# Designing a nanobody against a dioxygenase LigA domain protein

The target is an extradiol ring-cleavage dioxygenase LigAB LigA subunit domain-containing protein from Alphaproteobacteria.

Target sequence: MTQIATERALWDVTSGPDKIQQYMADPDAFLAPYGMSDEEKALMKEKNVKALADQGHSHMLLMLFFVAVSGGFSALPEYLGALNGPAQ

Starting nanobody, numbered sequentially along the chain: QVQLQESGGGLVQAGGSLRLSCAASGRTSSIAITGWYRQAPGKERELVATIAINGLIEYADSVRGRFTIARDNAKNTVYLQMNSLNPEDTAVYYCNAWVYRNRANPFYEYWGQGTQVTVSS

In silico complex, binder last:
Amino acid sequence: MTQIATERALWDVTSGPDKIQQYMADPDAFLAPYGMSDEEKALMKEKNVKALADQGHSHMLLMLFFVAVSGGFSALPEYLGALNGPAQ
Amino acid sequence: QVQLQESGGGLVQAGGSLRLSCAASGRTSSIAITGWYRQAPGKERELVATIAINGLIEYADSVRGRFTIARDNAKNTVYLQMNSLNPEDTAVYYCNAWVYRNRANPFYEYWGQGTQVTVSS
């Protein structure tokens, strides 16, 4: 159940510039209405995409989230590094 | 795999407009991000605009308000509408895509061959 809630939150953050700004300004307030565990909320706030990917979340979704909150699409190589190893 | 083909470059007077096209073929359903980069002689390649599969768009500050990126999913084509062109926009424009592959090697980067844009004063 929390996995579905976390993926909904990840999608909603990336749904537009206003949502990205809202999330970055107050991630706790943004995440509060989702039925997420405290662990999943912490992982999102830490940008720990490796741990979220290990829980089975989509690489596409996590990439979109990571670049959205990390300053844009130029952060994609950083996302690949965060997944525990360089892209081959 | 994905192949990218740019078109629409050419010579245009300052103040004019061009529309670039990047046609994608192959496994296009796995494309996560498509973008335009440009490289002027003697300069580093720089990001111009990107569009993600979810519709998120980013522009370089130097082109914001003048360029518009758009995607036509039916044609697997991304467009860059370039208005109010000036000589500093002169460059080879490259289409770029990041494509999801699999969990072990999640993203691969692909480039087109480039299309020349020349803006005369």

All structures and binding effects described here are computed, not measured.

## Design 1: I31M/Y100N

The reference, meaning the best design so far, is initially the starting nanobody. Its Ile31 in CDR1 grazes target Met60, and its Tyr100 in CDR3 rests against target His59 and Met60. What do methionine and asparagine do in their places?

Result: Computed binding goes down, and the binder has no reliable pose. Asparagine is smaller and more polar than tyrosine, so it may cover this patch less well.

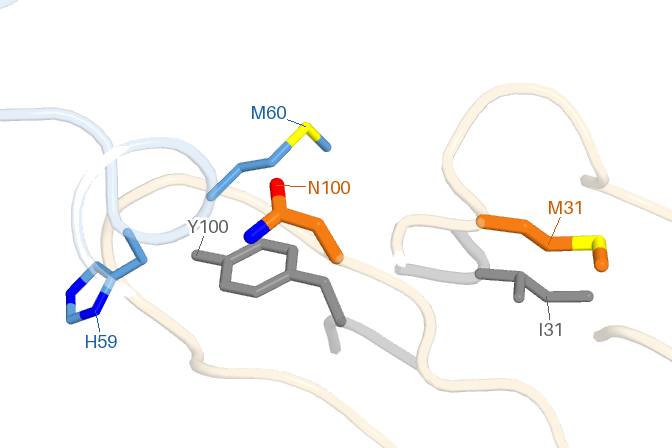
Y100N and I31M near target His59 and Met60, with old side chains gray, new ones orange and target residues blue. Each close-up shows one of several predicted models, with close polar atoms joined by dashes; the text goes by what most predictions agree on, which may be fewer bonds.

## Design 2: I57L/Y100I

Binder Ile57 in CDR2 has no stable target contact. What happens if it becomes leucine while isoleucine replaces Tyr100 against target His59 and Met60?

Result: The predicted effect is strongly negative, with no dependable placement. Isoleucine is hydrophobic but branched, and may be a poor substitute for a flat ring.

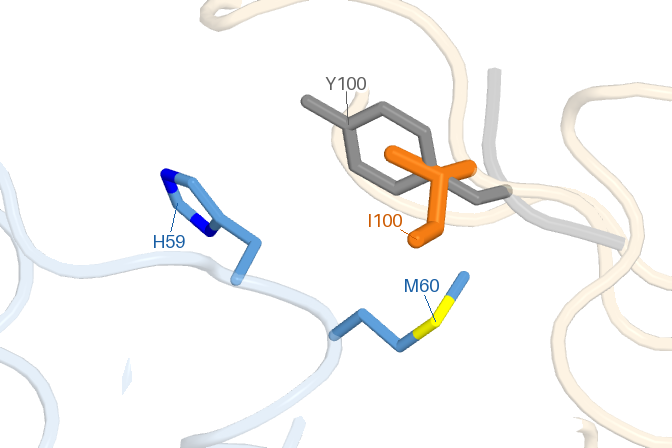
Y100I beside target His59 and Met60.

## Design 3: N54D/F107Y

Binder Asn54 in CDR2 touches target Trp11 and Leu64 and hydrogen-bonds to target Thr14, including its backbone. Binder Phe107 in CDR3 nestles among target His59, Met60, Met63, Tyr79 and Leu80. How do their close relatives, aspartate and tyrosine, fare?

Result: This is a much poorer predicted binder, and its position is uncertain. Aspartate lacks asparagine's hydrogen-bond donor, while tyrosine brings a hydroxyl into a largely hydrophobic pocket. Either could be costly.

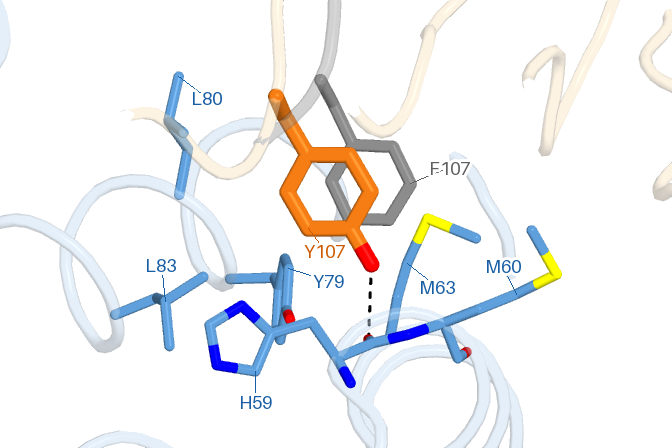
F107Y among target His59, Met60, Met63, Tyr79, Leu80 and Leu83.

## Design 4: E58Y/F107M

Binder Glu58 in CDR2 lies against target Gly72 and Phe73 and hydrogen-bonds to the latter's backbone. What follows if it becomes tyrosine and methionine takes Phe107's pocket?

Result: Computed binding goes down sharply, leaving no trustworthy pose. Tyrosine may fail to replace the carboxylate's hydrogen bond, and flexible methionine may fill the pocket less well than a ring.

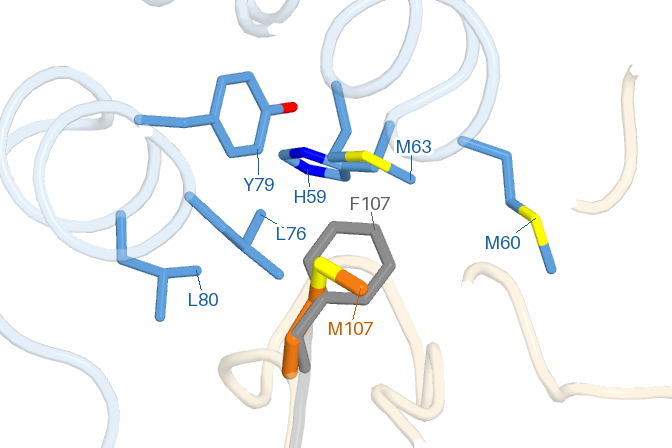
F107M, laid onto the reference pose, near target His59, Met60, Met63, Leu76, Tyr79 and Leu80.

## Design 5: Y100H/Y108N

Binder Tyr108 in CDR3 makes no lasting target contact. How does asparagine do there, alongside histidine for the Tyr100 that meets target His59 and Met60?

Result: The pair is predicted to impair binding, and no clear pose emerges. Histidine keeps a ring at position 100, but perhaps one too small and polar.

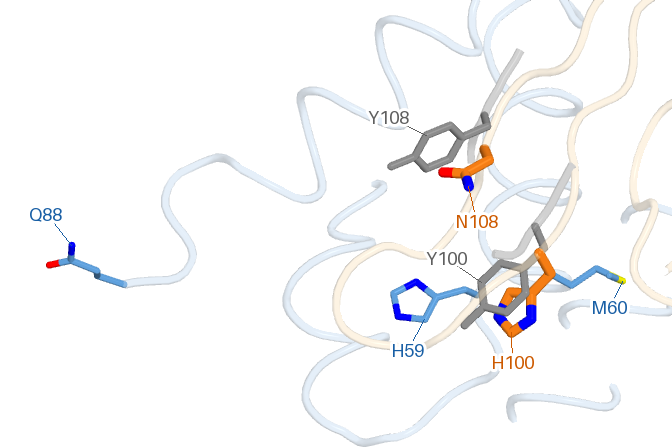
Y100H and Y108N with target His59, Met60 and Gln88.

## Design 6: R103S/F107M

Binder Arg103 in CDR3 leans on target His59 and hydrogen-bonds to the backbone of target Ala53. What if it shrinks to serine while the pocket residue Phe107 becomes methionine?

Result: The predicted effect is very negative, and the placement is unreliable. Serine probably cannot span arginine's reach. Both designs containing F107M lose heavily, which casts suspicion on that change without isolating it.

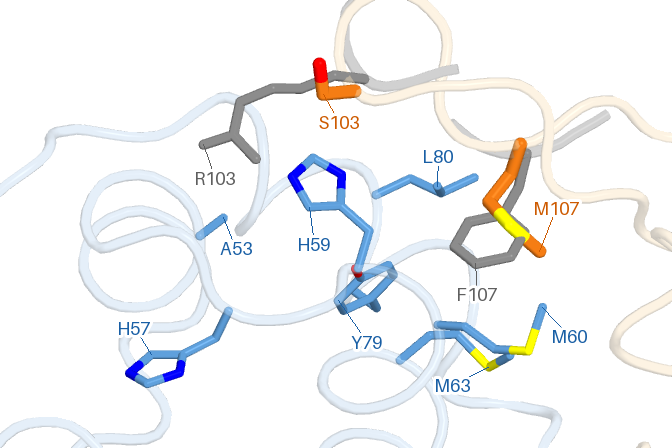
F107M and R103S near target Ala53, His57, His59, Met60, Met63, Tyr79 and Leu80.

## Design 7: N54I/I57Y

Binder Asn54 hydrogen-bonds to target Thr14, whereas binder Ile57 has no regular partner. What is the effect of isoleucine at 54 and tyrosine at 57?

Result: Computed binding goes down, with no settled pose. Isoleucine's side chain cannot form hydrogen bonds, so a weakened link to target Thr14 is one plausible cause.

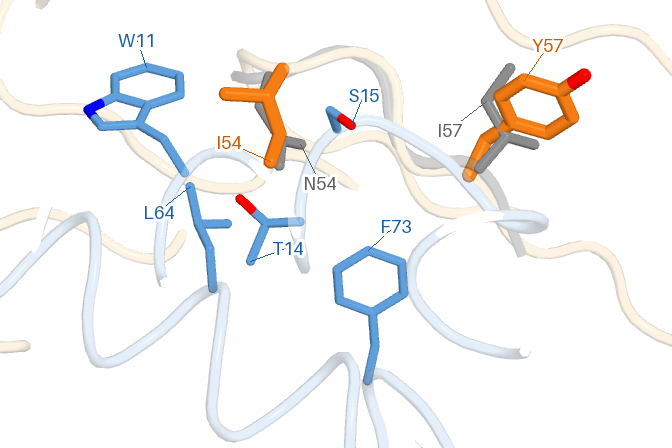
N54I and I57Y with target Trp11, Thr14, Ser15, Leu64 and Phe73.

## Design 8: A32K/N54K

Binder Ala32 in CDR1 sits against target Met60, and binder Asn54 lies by target Trp11, Thr14 and Leu64. What does lysine do at both positions?

Result: The design is a far poorer predicted binder and cannot be placed with confidence. Long, charged side chains probably fit badly where compact, neutral ones meet a fairly hydrophobic surface.

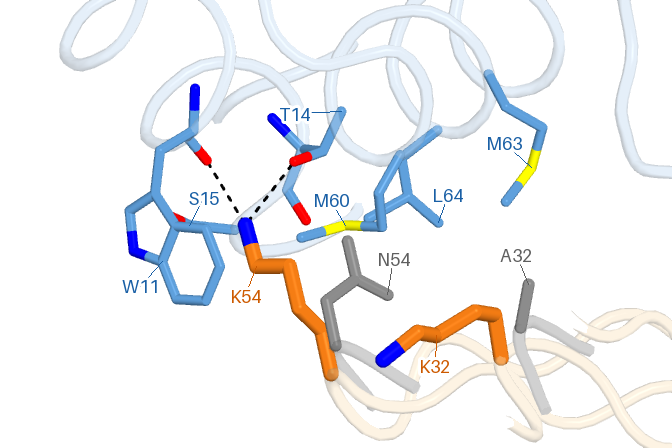
N54K and A32K near target Trp11, Thr14, Ser15, Met60, Met63 and Leu64.

## Design 9: R103N/F107E

Binder Arg103 reaches to target Ala53, and binder Phe107 occupies the pocket around target Met60 and Leu80. How do asparagine and glutamate compare?

Result: These changes are predicted to impair binding, and the pose is unresolved. Asparagine may be too short, and glutamate would bury a charge. The contacts do not explain why the loss is smaller than with R103S/F107M.

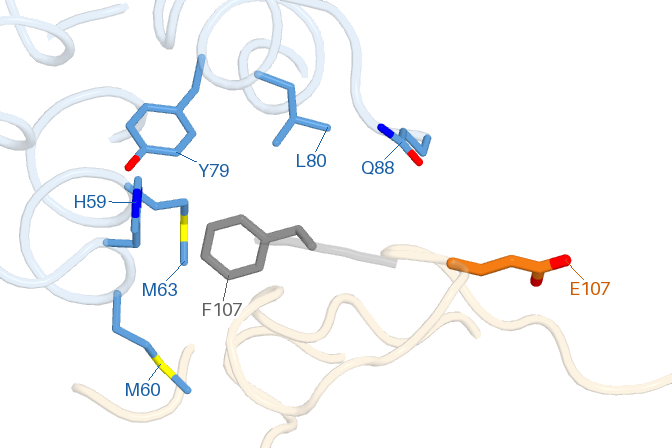
F107E, laid onto the reference pose, with target His59, Met60, Met63, Tyr79, Leu80 and Gln88.

## Design 10: N54I/Y100E

Binder Asn54 bonds to target Thr14, and binder Tyr100 covers target His59 and Met60. What happens with isoleucine at the first position and glutamate at the second?

Result: Computed binding goes down steeply, with no credible pose. The drop exceeds that of N54I/I57Y, suggesting that losing the ring at 100 costs more than changing position 57.

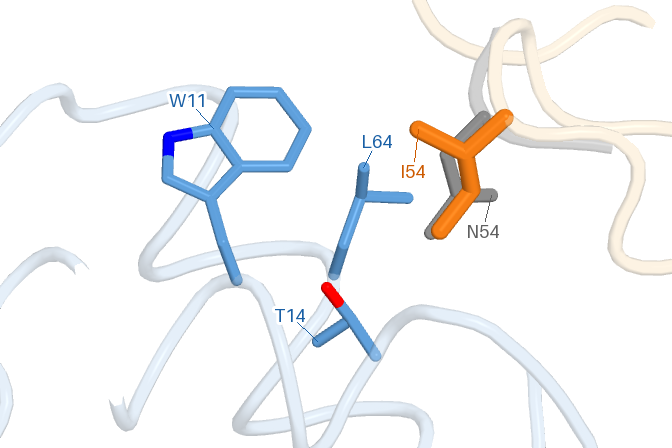
N54I beside target Trp11, Thr14 and Leu64.

## Design 11: S30G/A32Y

In CDR1, binder Ser30 brushes target Met60 and Ala32 rests on it. What comes of glycine at 30 and tyrosine at 32?

Result: The predicted effect is negative, and the binder's position is unclear. As with lysine, position 32 may lack room for a large side chain, though glycine could also loosen the loop.

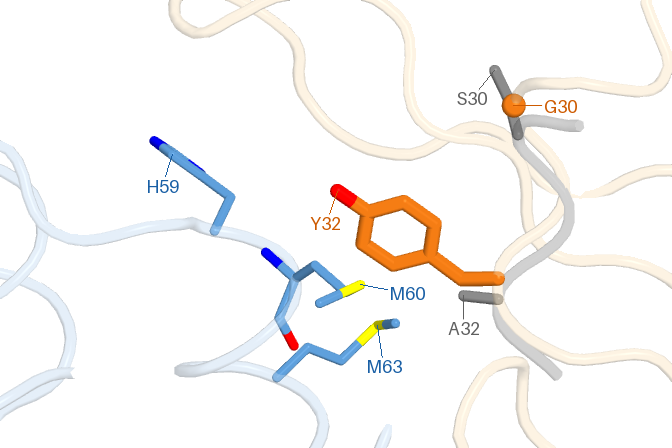
A32Y and S30G near target His59, Met60 and Met63.

## Design 12: E58R/Y100H

Binder Glu58 hydrogen-bonds to the backbone of target Phe73, and binder Tyr100 touches target His59 and Met60. How do arginine at 58 and histidine at 100 fare?

Result: This is a much poorer predicted binder, without a convincing pose. It loses more than Y100H/Y108N, which points to a cost at position 58. Arginine's side chain donates hydrogen bonds where glutamate's accepts them.

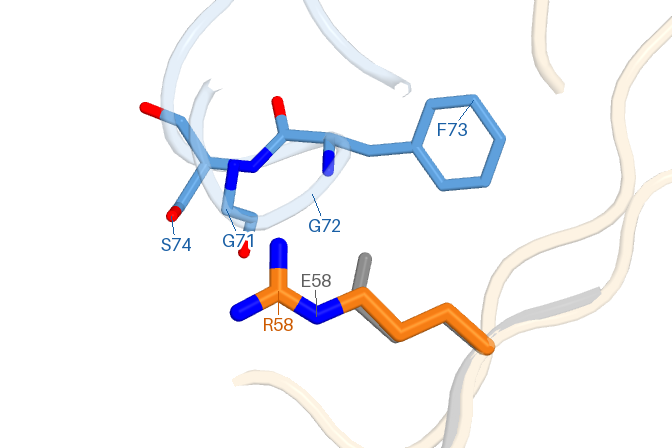
E58R, laid onto the reference pose, beside target Gly71, Gly72, Phe73 and Ser74.

## Design 13: I57E/Y100T

Binder Ile57 has no consistent contact, while binder Tyr100 lies on target His59 and Met60. What do glutamate and threonine do in their places?

Result: Computed binding goes down, and the placement is doubtful. Every replacement for Tyr100 so far is smaller and belongs to a losing pair, so its broad ring probably matters.

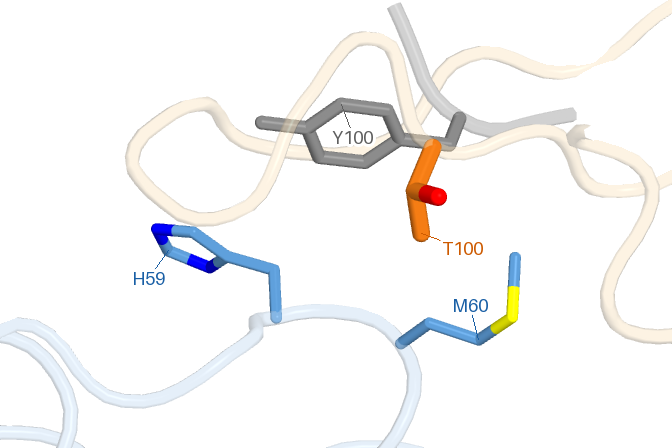
Y100T next to target His59 and Met60.

## Design 14: N102S/Y108R

Neither Asn102 nor Tyr108 in the binder's CDR3 keeps contact with the target. What if they become serine and arginine?

Result: Computed binding is about the same, and the changes are not kept. Neither new residue engages the target steadily, which likely explains the tolerance.

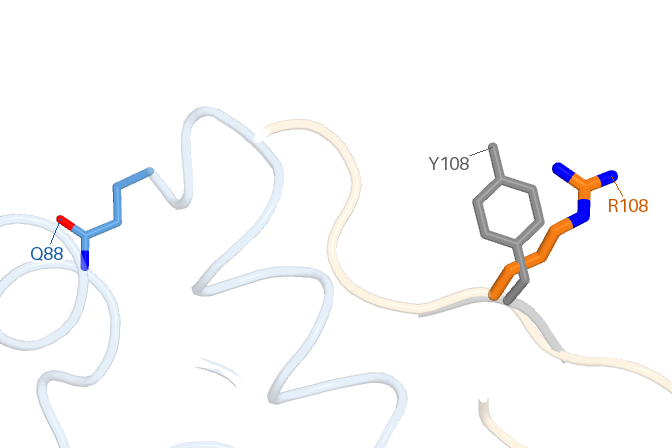
Y108R with target Gln88.

## Design 15: T50F/A52Y

Binder Thr50 and Ala52 in CDR2 both touch target Phe73. What happens when they become phenylalanine and tyrosine?

Result: The pair is predicted to improve binding and becomes the reference. Binder Phe50 still meets target Phe73, while Tyr52 lies against target Met63, Leu64 and Val67 and hydrogen-bonds to the Phe73 backbone. Elsewhere, binder framework Leu47 gains contact with target Phe73, binder Ile53 reaches target Leu64, and binder Arg103 hydrogen-bonds to target His59.

Tyrosine plausibly fills hydrophobic space that alanine leaves empty while also satisfying a backbone group, although this design cannot separate the two changes.

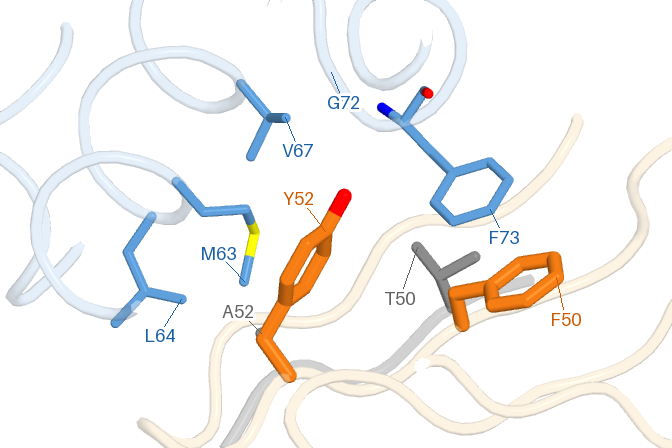
A52Y and T50F among target Met63, Leu64, Val67, Gly72 and Phe73.

## Design 16: F50T/L56N

In the new reference, binder Phe50 touches target Phe73, and Leu56 in CDR2 only skims target Thr14, Gly16 and Ile20. What follows from restoring threonine at 50 and putting asparagine at 56?

Result: Computed binding goes up, and both changes are kept. Binder Thr50 maintains contact with target Phe73. Binder Asn56 hydrogen-bonds to the backbone of target Thr14, while binder Asn54 gives up its bond to that backbone.

An amide may suit this spot better than a loosely packed leucine, or threonine may fit better beside Tyr52. Either way, the predicted gain does not require a ring at position 50.

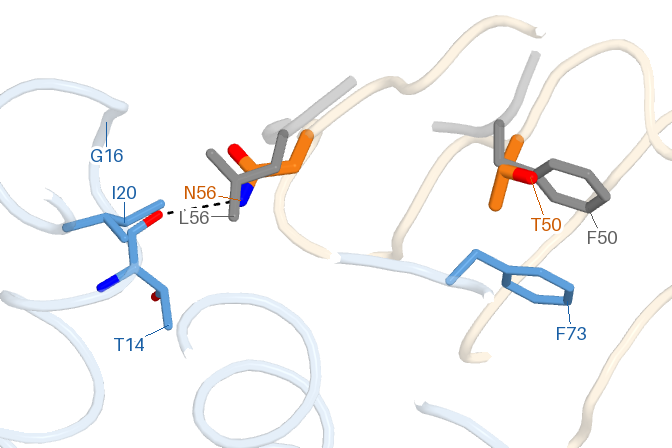
L56N and F50T with target Thr14, Gly16, Ile20 and Phe73.

## The final design

Design 16 is the best overall and differs from the start only by A52Y/L56N. It is a far better predicted binder than the starting nanobody, with moderate confidence in its modelled interface.

Final sequence: QVQLQESGGGLVQAGGSLRLSCAASGRTSSIAITGWYRQAPGKERELVATIYINGNIEYADSVRGRFTIARDNAKNTVYLQMNSLNPEDTAVYYCNAWVYRNRANPFYEYWGQGTQVTVSS

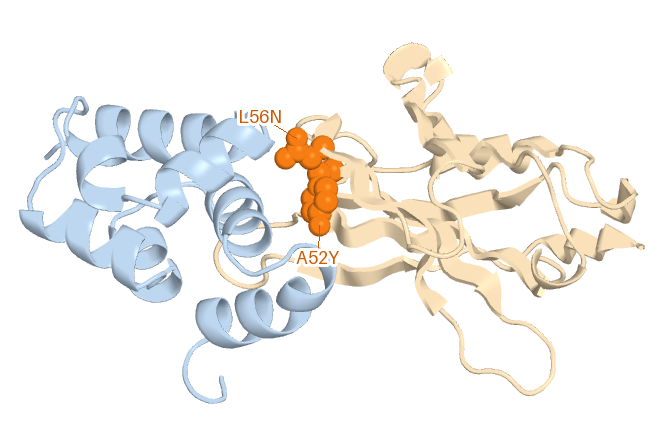
The whole final complex, with the target pale blue, the binder pale orange and side chains that differ from the start as orange spheres.

## What this target wants from a binder

The predictions favor aromatic side chains over the target's hydrophobic helical surface. Binder Tyr52 covers target Met63, Leu64 and Val67, Tyr100 covers His59 and Met60, and Phe107 sits among His59, Met60, Tyr79, Leu80 and Leu83. Binder Ile33, Leu47, Thr50, Ile53, Trp98 and Pro106 add packing, though of these only position 50 is varied.

They also favor polar side chains that reach the target's backbone: binder Asn56 to Thr14, Glu58 to Phe73, and long Arg103 to Ala53 and His57. Binder Tyr52 adds its own bond to the Phe73 backbone.

In the binder, the predictions argue against bulk at 32, charged or purely hydrophobic replacements for Asn54, shorter residues at 103, and exchanging Glu58, Tyr100 or Phe107, even for a near relative. Positions 102 and 108 appear more tolerant. Because every design pairs two changes, these preferences for individual positions remain inferences.